Biochemist: The target is the Retrotransposon Copia-like N-terminal domain-containing protein from Gossypium stocksii.

Target sequence: MTVKLDEKSFFQWQQHVRLIVEGSKLLGFLDGTLPTPSRFVAAPDGTLTSNPDASMFVQQDKLLVSWLLSTISTSLLSCFTIAKTAYDVWTIVNWLFAASTSTKVSRVRHELHSVQKGEVSV

Starting nanobody, numbered sequentially: QVQLVESGGGVVQPGRSLRLSCAASGSTSGIQIMGWYRQAPGKQRELVASILIRSGSTNYADSVKGRFTISRDNSKNTMYLQMNSLKPEDTAVYYCYAFALDYYSDGSLDMENYWGQGTQVTVSS

The structures and binding effects we discuss are computed, not measured.

What do the binder edits Q32L, L52T and Y97F together do to binding?

Structural biologist: They greatly weaken predicted binding, so the starting design remains the reference. There, binder Q32 and Y97 hydrogen-bond to target Y87 and W95, while binder L52 rests against target I82, D88 and I92. The edits remove both hydrogen-bonding groups and shrink the leucine. No reliable pose emerges, and the blame can't be divided.

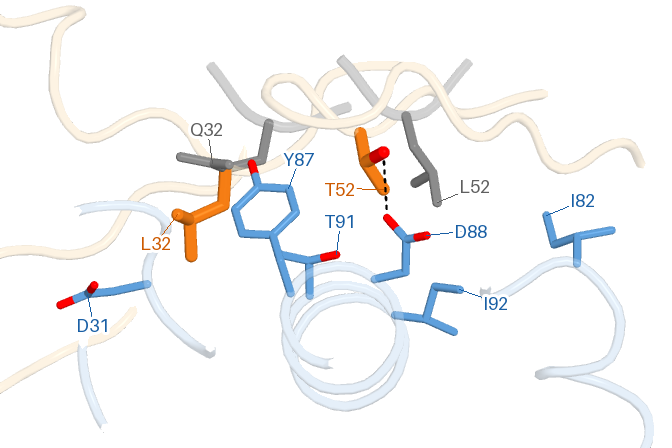
Binder edits L52T and Q32L near target I82, Y87, D88 and I92, with old side chains gray, new ones orange and target residues blue. These views use one predicted model apiece and draw its polar contacts as dashes; some don't hold up in repeat predictions, and the text doesn't count them.

Biochemist: Would S55V be a gain or a loss?

Structural biologist: A large predicted loss. Binder S55, in CDR2, hydrogen-bonds to target D88. The new design can't be placed with confidence, but valine has no hydroxyl and probably leaves that carboxylate short of a partner.

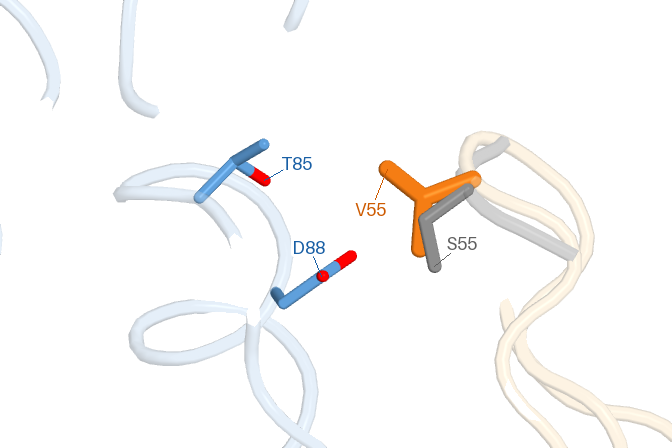
S55V laid onto the reference pose, with target T85 and D88.

Biochemist: What happens to binding if we go with R54M?

Structural biologist: It is predicted to get much weaker. Binder R54, also in CDR2, hydrogen-bonds to target T36 and the backbone of G32 and L34, and lies against G32 and Y87. Methionine is long but can't donate those bonds, which may be why no convincing pose is found.

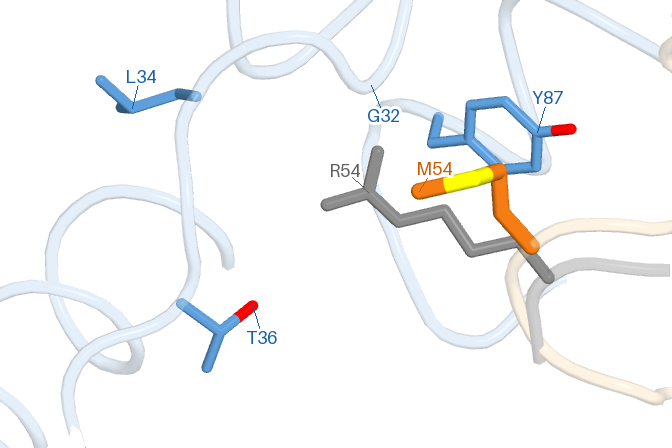
R54M with target G32, L34, T36 and Y87.

Biochemist: After G107E, does the nanobody bind more or less avidly?

Structural biologist: Apparently neither; predicted binding looks unchanged, and the reference stays. Binder G107, in CDR3, only grazes target R18. The glutamate makes a backbone hydrogen bond with R18 but sits near the like charge of target E22, so the effects may cancel.

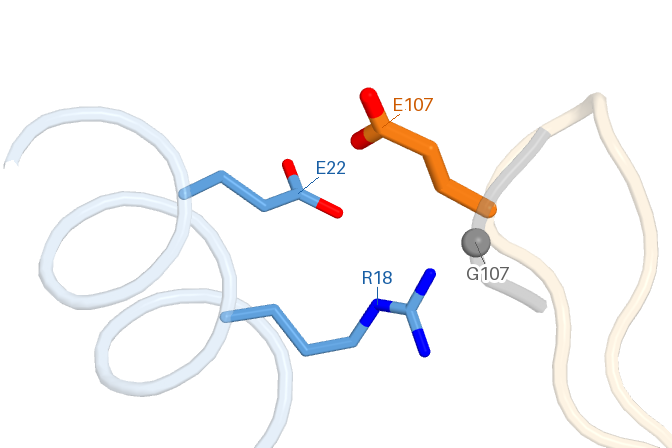
G107E with target R18 and E22.

Biochemist: What does I33S do to binding?

Structural biologist: It sharply weakens modelled binding and leaves the pose uncertain. Binder I33, in CDR1, nestles against T91 and W95 on a target helix. Small, polar serine probably can't cover that largely nonpolar patch.

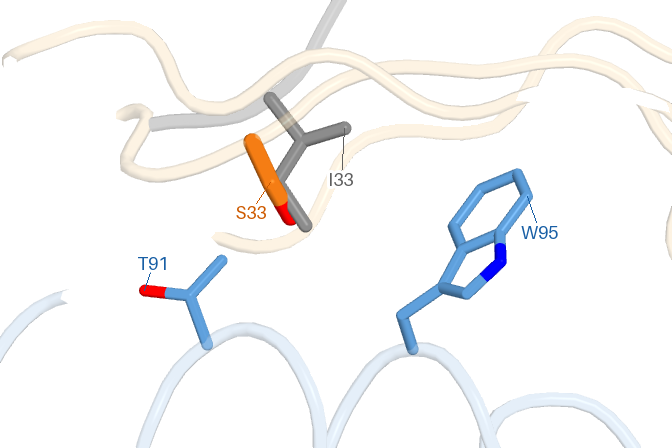
I33S with target T91 and W95.

Biochemist: Is F99Y a gain or a loss?

Structural biologist: A predicted loss. Binder F99, in CDR3, sits against target N94, W95 and A98 along the same helix. Tyrosine adds a hydroxyl that may lack room or a partner, though there is no dependable pose to check.

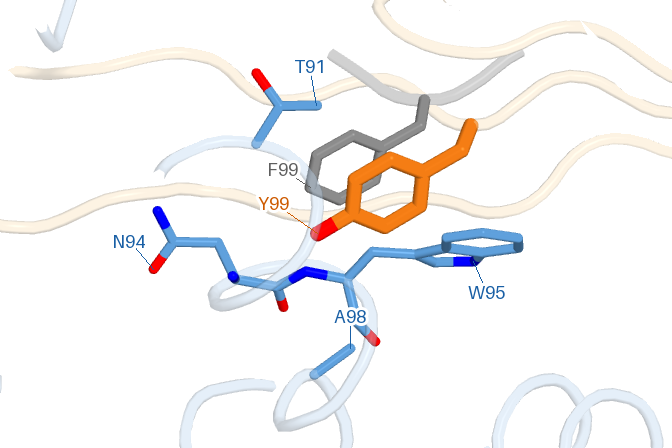
F99Y with target T91, N94, W95 and A98.

Biochemist: What happens if we go with L101I?

Structural biologist: Predicted binding improves, and this design becomes the reference. Both leucine and isoleucine at this CDR3 position contact target N94, and the pose shifts. Branching nearer the backbone might suit the loop, but the contacts don't explain the gain.

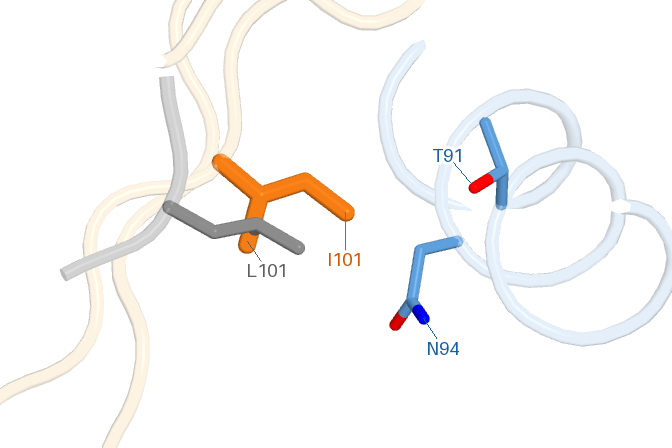
L101I with target T91 and N94.

Biochemist: After L52R, Y97D and D110G, does it bind more or less avidly?

Structural biologist: Far less avidly, by prediction, with no trustworthy pose. Charged side chains replace binder L52, beside target I82 and I92, and binder Y97, against target W95. Glycine also removes the salt bridge from binder D110 to target R107. Any of these could hurt.

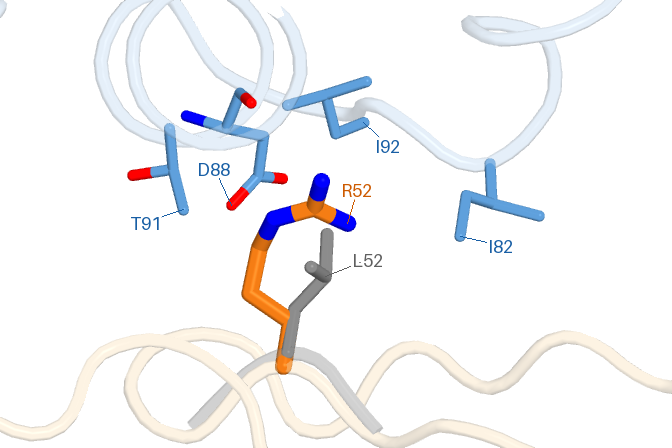
L52R laid onto the reference pose, with target I82, D88, T91 and I92.

Biochemist: What do I33L, S55E and S105G do to binding?

Structural biologist: They weaken computed binding severely, and the placement is unresolved. Leucine reshapes the contact with target T91 and W95, while glutamate puts an acid where serine bonds to target D88. Binder S105 has no steady contact. Charge repulsion is plausible, but no edit is isolated.

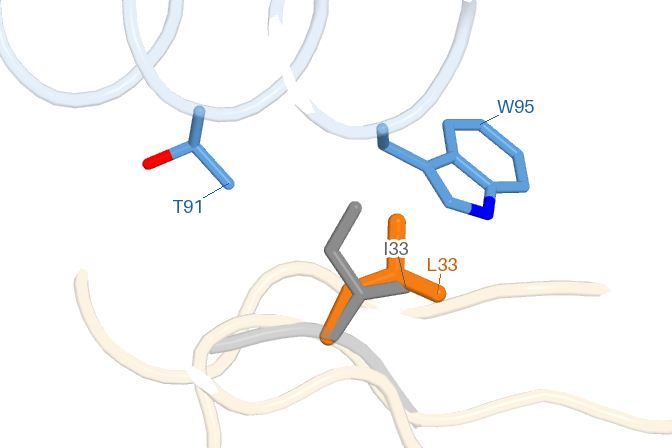
I33L laid onto the reference pose, with target T91 and W95.

Biochemist: Would Y97F, Y103F and G107L be a gain or a loss?

Structural biologist: A large predicted loss, without a credible pose. In CDR3, binder Y97 and Y103 hydrogen-bond to target W95 and W90, and phenylalanine lacks their hydroxyls. Binder G107 has a backbone bond with target R18 in this reference, which leucine might disturb. Y97F now appears in two losing designs, but never alone.

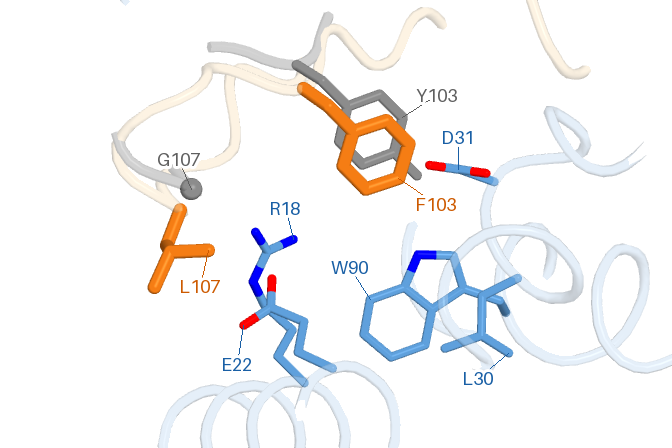
Y103F and G107L with target R18, E22, D31 and W90.

Biochemist: What happens to binding with L109Q?

Structural biologist: It is predicted to improve, so L109Q joins L101I in the reference. Binder L109, in CDR3, only brushes target Q14, W90 and N94, whereas glutamine hydrogen-bonds to N94. An amide seems to suit this partly polar spot better than a loosely fitting hydrocarbon.

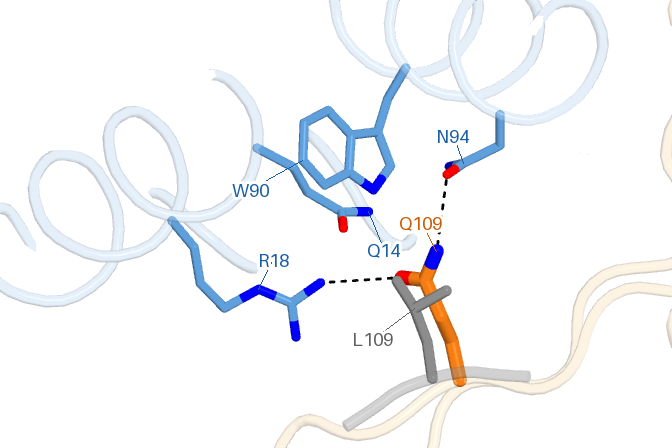
L109Q with target Q14, R18, W90 and N94.

Biochemist: After R54N, is binding more or less avid?

Structural biologist: Apparently neither; the prediction is about level, and the reference keeps R54. Here that arginine bonds to the backbone of target G32 and leans on Y87. In a shifted pose, asparagine keeps the Y87 contact and bonds to target T85 instead. Given the methionine result, hydrogen bonding may matter more than charge, although the references differ.

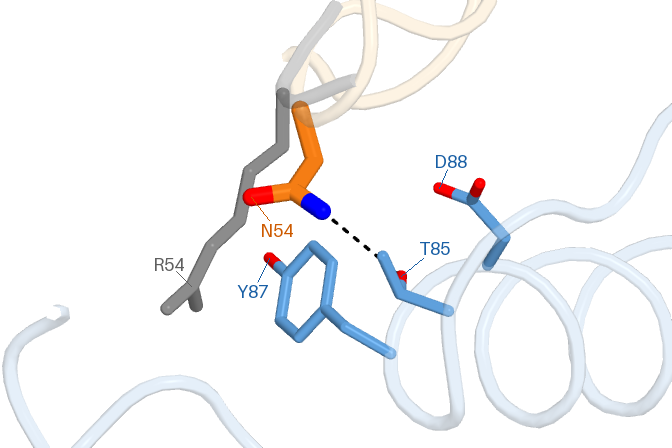
R54N with target T85, Y87 and D88, the old binder laid onto the new pose.

Biochemist: What do L52K, F99Y and G107W do to binding?

Structural biologist: They greatly weaken predicted binding, and no clear pose results. Lysine brings charge to the contact with target I82 and I92, and tryptophan adds bulk where glycine bonds to target R18. F99Y is unfavorable alone in an earlier design, but its share here is unknown.

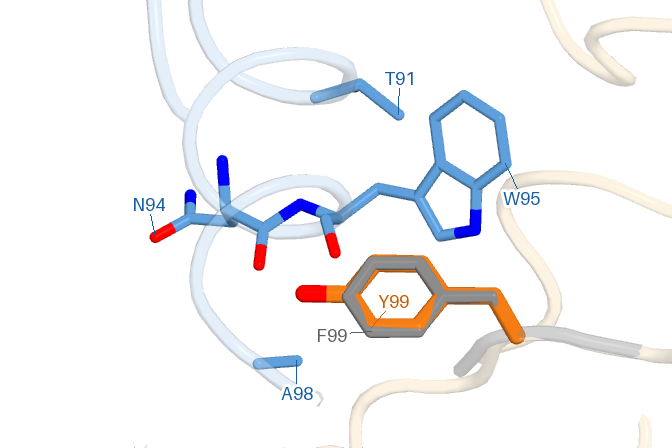
F99Y laid onto the reference pose, with target T91, N94, W95 and A98.

Biochemist: Would G30S, Q32K and S57G be a gain or a loss?

Structural biologist: A predicted gain, and all three enter the reference. In CDR1, binder position 30 has no steady contact before or after, while K32 gives up glutamine's hydrogen bond and packing with target Y87 and lies against T91. In CDR2, G57 loses serine's bond to the backbone of target I82 and scarcely reaches that residue. The pose shifts, and these contacts don't account for the improvement.

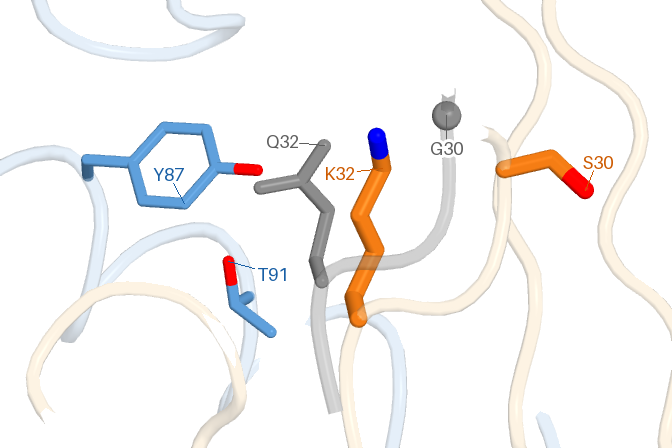
Q32K and G30S with target Y87 and T91.

Biochemist: What happens if we go with G57S?

Structural biologist: Nothing really; predicted binding is roughly unchanged, so the reference keeps G57. Serine regains its hydrogen bond and packing with target I82, while binder K32 loses contact with target T91. These may offset each other. It also suggests that the preceding gain doesn't depend on glycine here.

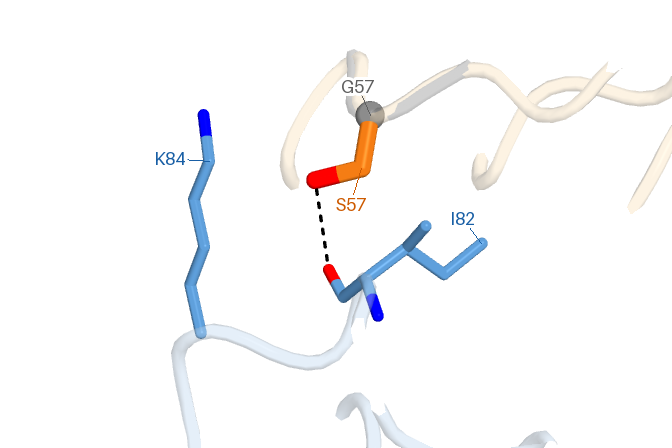
G57S with target I82 and K84, the old binder laid onto the new pose.

Biochemist: Which design comes out best overall?

Structural biologist: The one carrying G30S, Q32K, S57G, L101I and L109Q. It is predicted to bind far better than the start, with moderate confidence in its modelled interface.

Its sequence: QVQLVESGGGVVQPGRSLRLSCAASGSTSSIKIMGWYRQAPGKQRELVASILIRSGGTNYADSVKGRFTISRDNSKNTMYLQMNSLKPEDTAVYYCYAFAIDYYSDGSQDMENYWGQGTQVTVSS

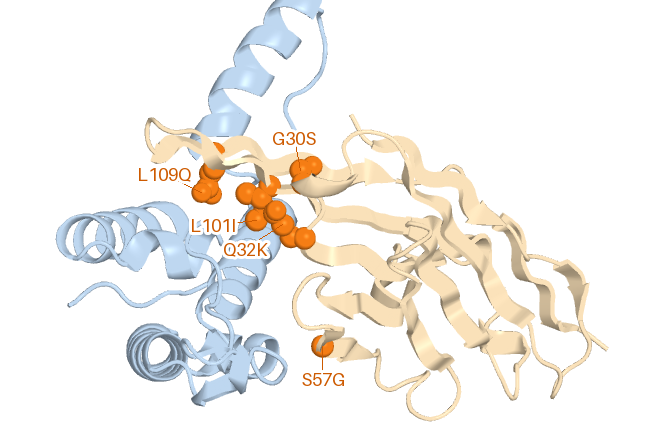
The final complex, with the target pale blue, the binder pale orange and side chains that differ from the start as orange spheres.

Biochemist: So what does this target want from a binder?

Structural biologist: The predictions favor nonpolar cover for the target helix running through T91, W95 and A98. Binder I33 and F99 meet target W95, binder L52 covers target I82 and I92, and binder I101 and M111 rest against target N94. Single edits support I33, F99 and I101; L52 changes only in combinations, and M111 is untested.

Around that core, they favor hydrogen-bonding side chains: serine at binder 55 for target D88, glutamine at 109 for target N94 and R18, and arginine or asparagine at 54. Binder Y97 and Y103, against target W95 and W90, look worth keeping, as do S30 and K32, though that evidence comes from grouped edits. Position 57 accepts serine or glycine.

They disfavor serine at binder 33, tyrosine at 99, methionine at 54 and valine at 55. Less certainly, they argue against charge at 52 or 97 and an acid facing target D88.